Side-chain changes in a minibinder against a Corynebacterium helix-turn-helix protein

The target is a helix-turn-helix domain-containing protein from Corynebacterium, possibly a single domain of it. Its site spans an alanine-rich helical surface, an acidic strand and nearby loops. All structures and outcomes here are computed, not measured experimentally.

Target sequence: MHHYKESCFILTPEEATKVARTLLEANAALARQGAKIPASMIAFANAVYANVKTQKPIEDTGETVEYEQITSSEAARILGCGEPNVRALARAGRLPGAKPQGFWVFNRSDVVAFRDYRE

Starting 82-residue binder: SIKSLIKTMEIKKQEIGGKTYYFVNLDVDRPLTKKEREKALRFAYEEVIYLVPERNVKFKVQLYKISPKLYLIQVQVIPKNQ

Predicted complex (target, then binder):
């Protein structure tokens, strides 16, 4: 059982967003001078944006995008070739991919696009 | 190139409500066009994947305009099979 031991303030989503914007703007301005606001305030501002569910984020932003990570084995299956060929395409920069932990990872939509638009 | 417009970039990992996020704060030279915002989303994703230790994941990427020259790109890491 959790009990709230301290006083708190309640903000509407709109009020919380205004505070978060101000914190992020202040941090950017200070960063240009080599300074920062406390990391906990940046973390709070970020959390506001992660949790604002009833507010359309910004009318002039374009997008939410999803990227699905797949293995070289899955990429090979999609392309109809062997894994060595997938890795060679990635090393050559012809197939977008990354090797962040010593293993190749790909985005499914990139692999599908490569399949569909190759010659 | 979107990279040439970026003055500063900060990336912060946060666990919020059991969910894993990477927040990319972009300070840019001028307001981004719609096509440039699309490129910024992809750029943030590409930077973040080098920081993510998990395999077999999806990424949900959302852009917020904080001010004319300041953008927050939220990259959520989502397990594919649980």
């Amino acid at each position: 059982m959790h009990h709230y031991k301290e006083s708190c303030f309640i903000l509407t989503p709109e009020e919380a967003t205004k505070v978060a914007r101000t914190l992020l703007e202040a941090n950017a301005a200070l960063a240009r001078q080599g300074a920062k606001i406390p990391a906990s305030m940046i973390a709070f501002a970020n959390a506001v944006y992660a949790n604002v569910k009833t507010q359309k984020p910004i009318e002039d932003t374009g997008e939410t995008v999803e990227y699905e990570q797949i293995t070289s084995s899955e990429a090979a299956r999609i392309l109809g070739c062997g894994e060595p060929n997938v890795r060679a395409l990635a090393r050559a920069g012809r197939l977008p991919g990354a090797k962040p932990q010593g293993f190749w990872v790909f985005n499914r939509s990139d692999v599908v696009a490569f399949r569909d638009y190759r010659e | 190139s979107i990279k040439s417009l970026i003055k500063t970039m900060e990336i912060k990992k946060q666990e919020i409500g059991g969910k894993t996020y990477y927040f990319v704060n972009l300070d840019v030279d001028r307001p981004l066009t719609k096509k440039e915002r699309e490129k910024a989303l992809r750029f943030a994703y590409e930077e973040v994947i080098y920081l993510v230790p998990e395999r077999n994941v999806k990424f949900k990427v959302q852009l917020y305009k904080i001010s004319p020259k300041l953008y927050l790109i939220q990259v959520q890491v989502i397990p594919k099979n649980q």

The binder's third strand pairs with target V65, Y67 and Q69. Its sheet also covers the helical surface, while its helix reaches target Y67 and the loop around P100. Each design modifies the current lead, initially the starting binder.

Design 1, E38R/R42A, alters the helix, where E38 grazes target E63 and R42 contacts target Y67 and D110. The variant's predicted binding parallels that of the current lead. R38 forms a salt bridge with E63, while the bridge to D110 disappears.

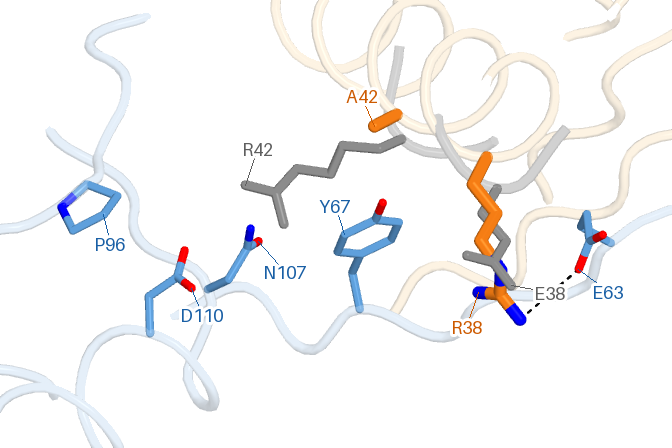
E38R/R42A near target E63, Y67 and D110, with old side chains gray, new ones orange and target residues blue. The close-ups each come from a single predicted structure, whose polar contacts are dashed; the description keeps to bonds found in a majority of the models.

Design 2, K65E, reverses a third-strand charge that brushes target I58, D60 and T61. The change is predicted to be neutral for binding. E65 makes no lasting contact, suggesting a peripheral position.

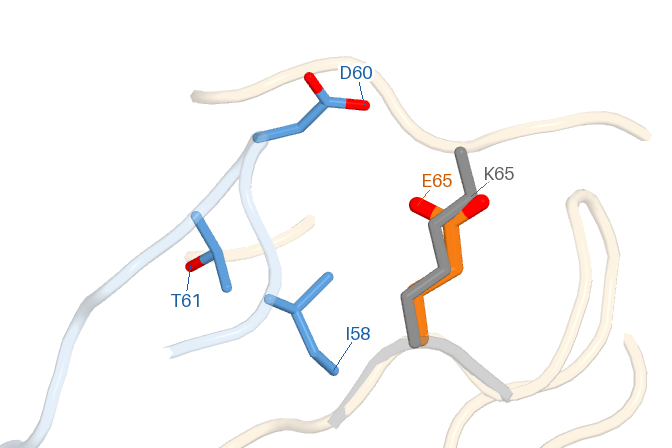
K65E beside target I58, D60 and T61.

Design 3, V57G, removes a third-strand side chain where the backbone pairs with target Q69. The modelled interaction matches that of the current lead. Glycine keeps the backbone hydrogen bond, probably this position's main contribution.

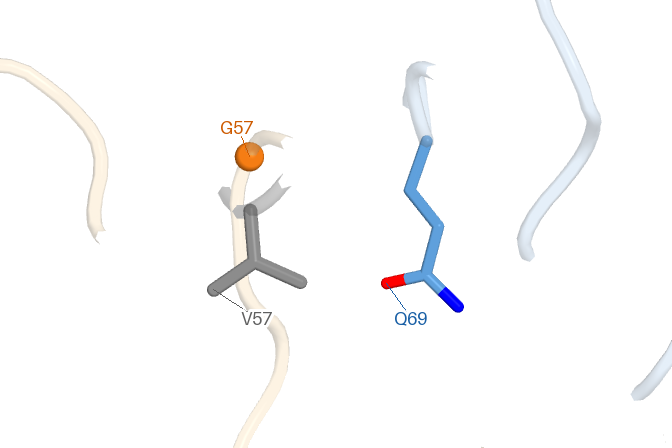
V57G beside target Q69.

Design 4, E38K, reverses the helix charge bordering target E63. It has no predicted effect on binding. K38 forms a salt bridge with E63, but such pairs often gain little over contact with water.

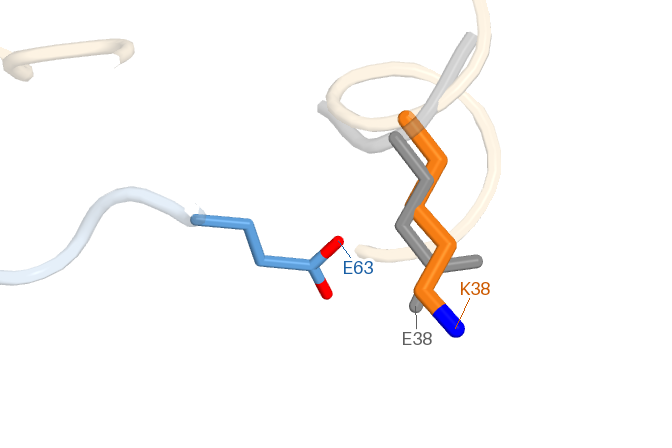
E38K beside target E63.

Design 5, R55E, replaces a loop arginine lying against target F103. This binder is expected to match the current lead. E55 also rests on F103, so that contact apparently needs no positive charge.

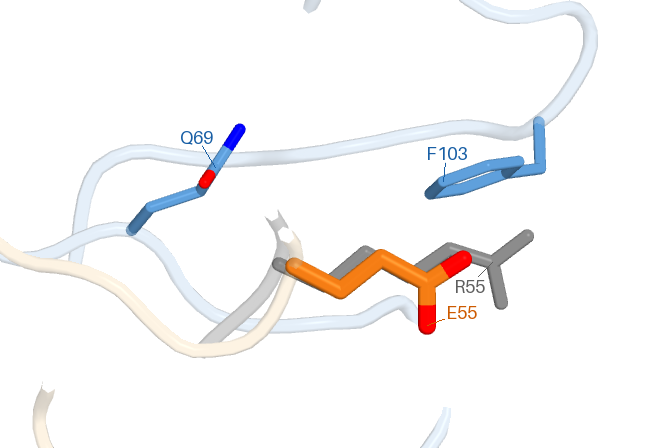
R55E near target Q69 and F103.

Design 6 is F23E/Y64L. Second-strand F23 covers target N46 and A50, while third-strand Y64 lies against target Y49 and hydrogen-bonds to its backbone. The prediction is impaired binding. The binder shifts, E23 loses contact, L64 meets target I58 and D60, and several first-strand contacts vanish. A carboxylate may suit the alanine-rich surface poorly, although neither change is isolated.

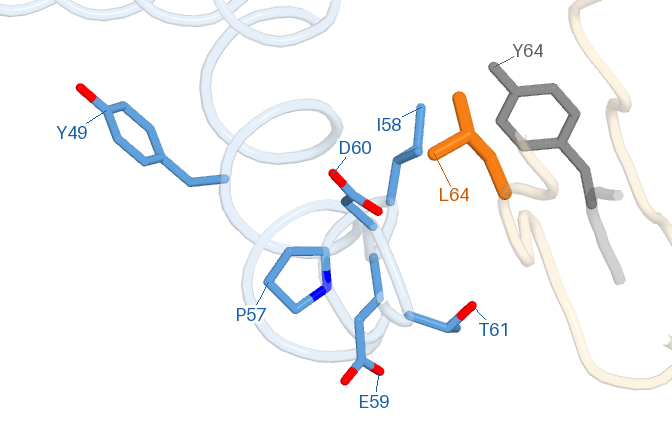
Y64L near target Y49, I58 and D60.

Design 7, R42Y/K58E, replaces the helix arginine contacting target Y67 and D110 and a third-strand lysine against target E68. Its predicted binding falls below that of the current lead. In a shifted pose, Y42 only skims D110, and E58 hydrogen-bonds to target T64 but sits near target E66. Repulsion from the acidic strand may contribute, as may the bulky tyrosine.

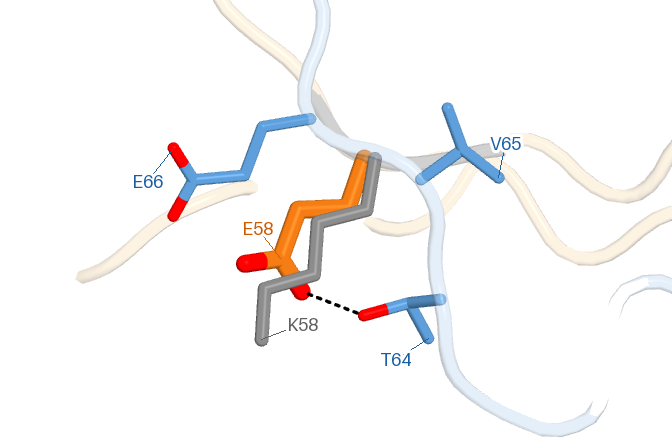
K58E near target T64, V65 and E66, with the old binder superimposed on the new pose.

Design 8, E10S/S67G, alters a first-strand hydrogen-bond partner of target N27 and a third-strand serine against target E25. The pair is computed to be neutral for binding. The N27 bond disappears and G67 hardly reaches E25, suggesting that both contacts are dispensable.

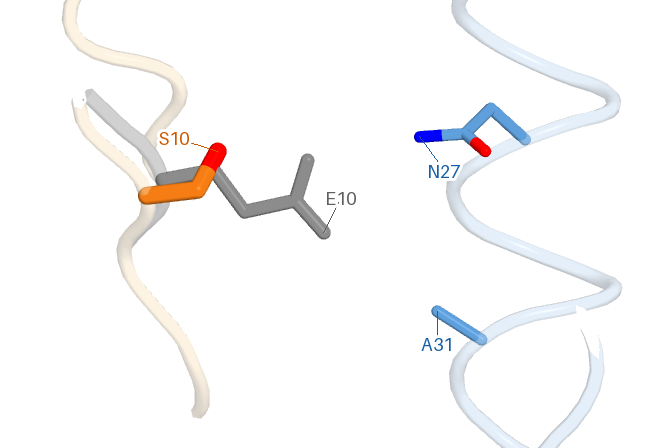
E10S near target N27 and A31.

Design 9, F23I/R42K, replaces the ring over target N46 and A50 and the arginine bridging to target D110. The binder's modelled interaction equals that of the current lead. K42 loses the bridge, I23 still touches N46, and binder I16 now covers A50. A smaller hydrophobic residue seems sufficient at position 23.

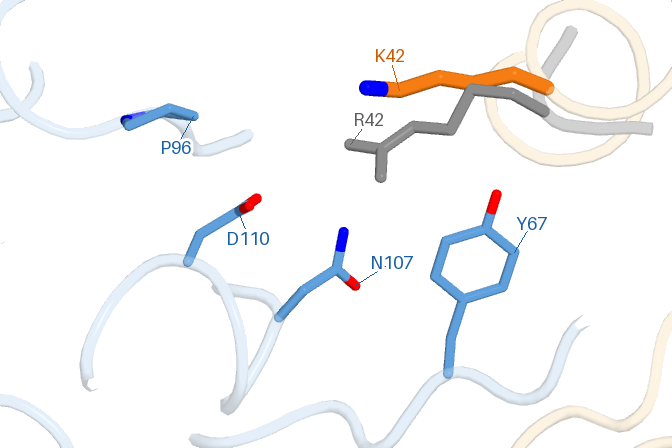
R42K near target Y67, N107 and D110.

Design 10, K58R/V61I, enlarges third-strand residues touching target E68 and Y67, respectively. It leaves predicted binding essentially unchanged. R58 stays against E68, and I61 keeps its backbone pairing while adding side-chain contact with target V65. These conservative changes probably preserve the existing fit.

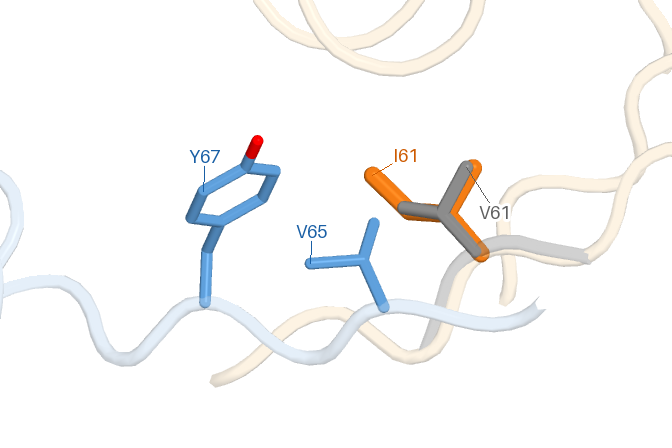
V61I beside target V65 and Y67.

Design 11, R55M, makes the loop residue against target F103 hydrophobic. This binder is predicted to bind about as well as the current lead. M55 touches target F103 and V105 and makes a backbone hydrogen bond to target Q69. The contacts do not explain the absence of a gain.

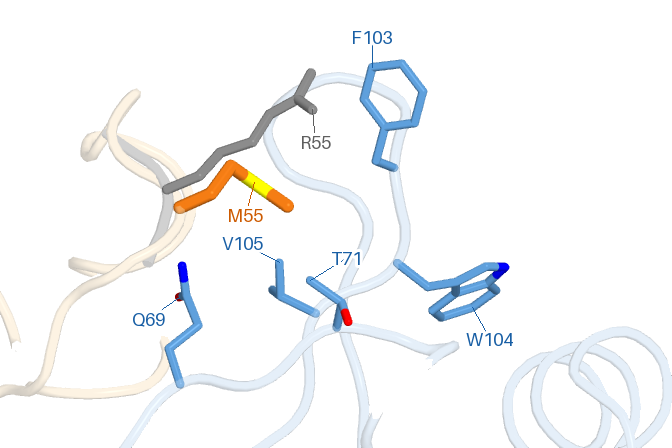
R55M near target Q69, F103 and V105.

Design 12 applies R42A alone, truncating the side chain that meets target Y67 and D110. The computed result is unaltered binding. A42 scarcely reaches Y67, but binder L41 and Y45 gain contacts with target V65 and N107, respectively, perhaps offsetting the lost salt bridge.

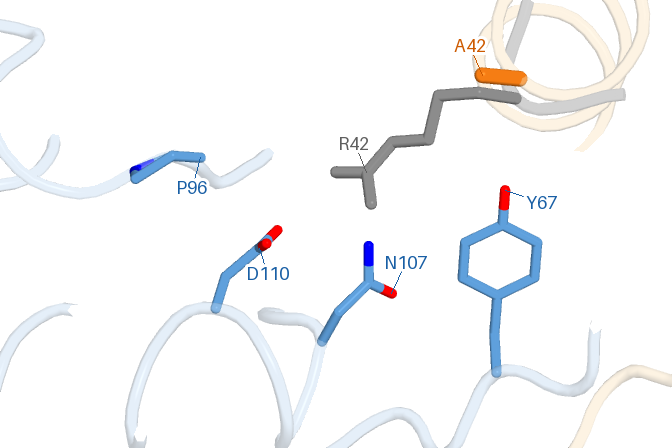
R42A near target Y67, N107 and D110.

Design 13 is N25F/F59V. Second-strand N25 grazes target L24 and N46, while third-strand F59 pairs with target Y67 and rests on Q69. Predicted binding falls far below that of the current lead. F25 meets target T17 and Y49, V59 keeps the pairing but loses Q69, and the binder shifts, shedding first-strand contacts. Added bulk at 25 or shorter reach at 59 could be responsible.

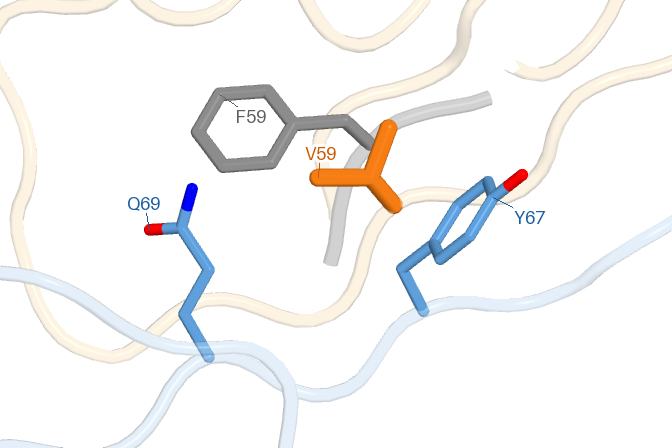
F59V beside target Y67 and Q69.

Design 14, Q14E/E38L, alters a first-strand residue hydrogen-bonded to target N46 and the A43 backbone, plus the helix residue bordering target E63. The pair is predicted to be neutral for binding. E14 keeps the N46 bond but loses the A43 bond, as expected without an amide donor. New packing, including L38 against E63, may compensate.

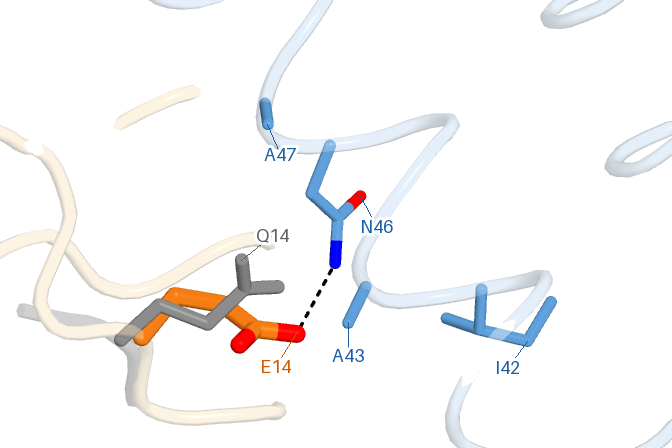
Q14E near target A43, N46 and A47.

Design 15, E38N, removes the helix charge that skims target E63. The modelled interaction is on a par with that of the current lead, still the starting binder. N38 has no stable contact, consistent with the tolerance seen for arginine, lysine and leucine here.

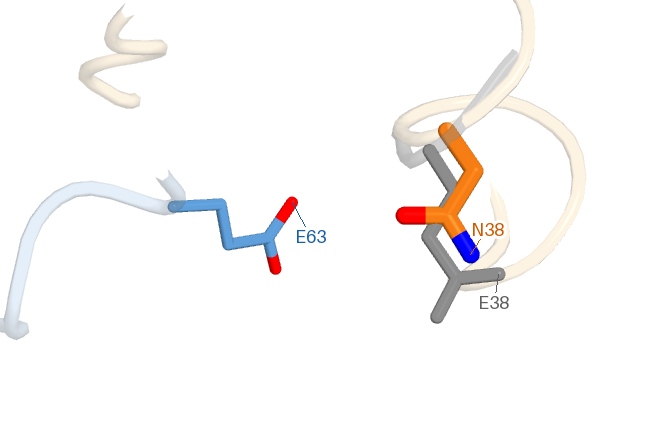
E38N beside target E63.

Design 16, Y64H, replaces the third-strand tyrosine that touches target Y49 and bonds to its backbone. The change improves predicted binding, and this design becomes the current lead. H64 stays against Y49 without the hydrogen bond, while binder R37, L41 and L72 gain contacts with target E63, V65 and N46, respectively. The smaller ring may let the binder settle better while retaining the Y49 contact that leucine lost in design 6.

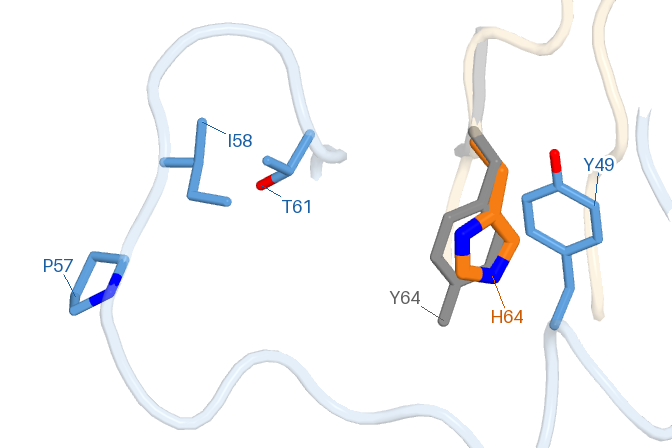
Y64H near target Y49, P57, I58 and T61.

Design 17 adds R55Q/F59Q. In the current lead, R55 only brushes target Q69 and Q101, and F59 rests on Q69. This binder is predicted to outbind the current lead and replaces it. Both glutamines hydrogen-bond to Q69, Q55 also lies against target P100 and V105, and Q59 keeps its backbone pairing with target Y67. Amides, which both donate and accept hydrogen bonds, plausibly suit Q69, but neither change can be credited alone.

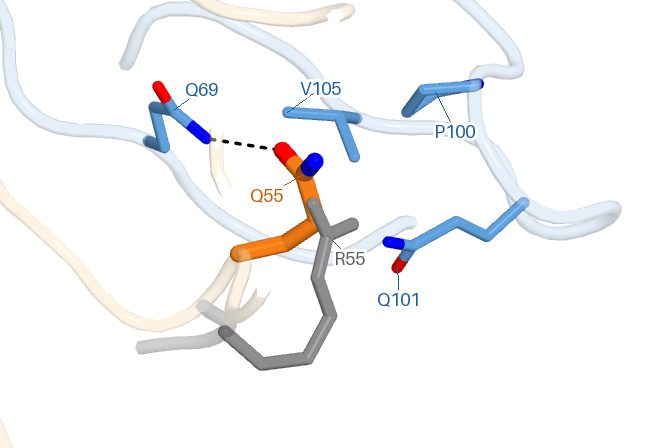
R55Q near target Q69, P100, Q101 and V105.

Design 18, Y45V/Q55W, replaces a helix tyrosine spanning target Y67, Q69 and N107 and the loop glutamine bonded to Q69. The pair is a predicted loss for binding. V45 retains only Y67, while W55 spreads across target residues including Q69, F103 and V105 but loses the hydrogen bonds. The broader loop contact apparently cannot offset the losses at one or both positions.

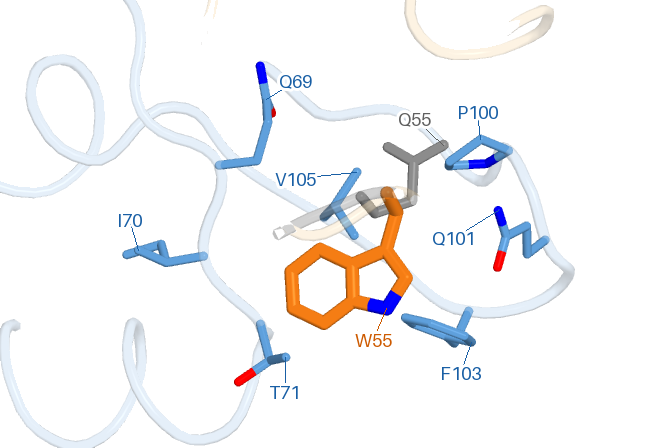
Q55W near target Q69, Q101, F103 and V105.

Design 19, Y50F, removes the hydroxyl from a helix residue lying on target A98 and P100. The computed interaction matches that of the current lead. F50 keeps both contacts, suggesting that the ring suffices.

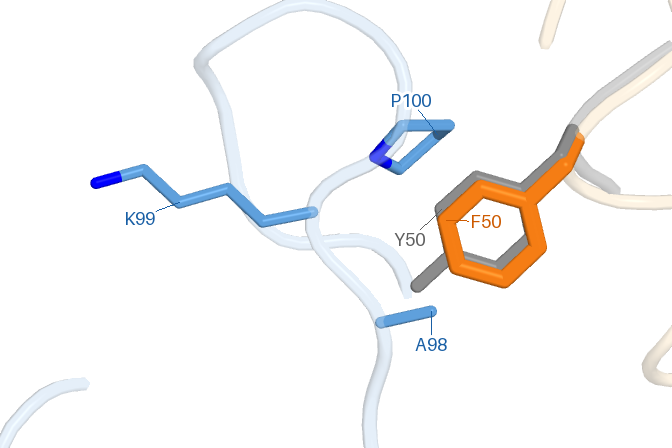
Y50F beside target A98, K99 and P100.

The best design overall is design 17, which carries R55Q/F59Q/Y64H. Its interface is confidently modelled, and it is predicted to bind better than the starting binder.

Final sequence: SIKSLIKTMEIKKQEIGGKTYYFVNLDVDRPLTKKEREKALRFAYEEVIYLVPEQNVKQKVQLHKISPKLYLIQVQVIPKNQ

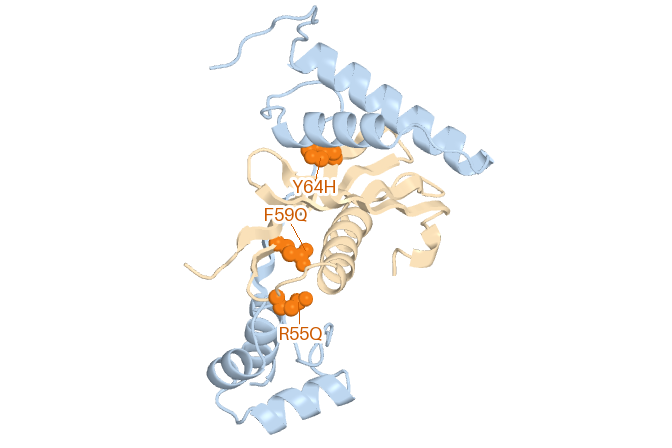
The final complex, with the target pale blue, the binder pale orange and side chains that differ from the start as orange spheres.

The predictions favor a binder whose third strand pairs, through positions 57, 59, 61 and 63, with the target backbone from Q69 to E63. Around target Q69, they favor glutamines at binder positions 55 and 59 together, with Y45 retained. On the helical surface, they favor histidine at 64 against target Y49 and accept phenylalanine or isoleucine at 23. Binder I66, L70 and L72 add hydrophobic contacts there but are untested. Either tyrosine or phenylalanine serves at 50, and extra salt bridges from position 38 bring no predicted gain.

The combinations to avoid are F23E/Y64L, R42Y/K58E, Y45V/Q55W and especially N25F/F59V. Because these changes come in pairs, the lessons remain inferences: keep negative charge away from position 23 and from position 58 beside the acidic strand, avoid bulk at 25, and preserve the side chains that engage target Q69.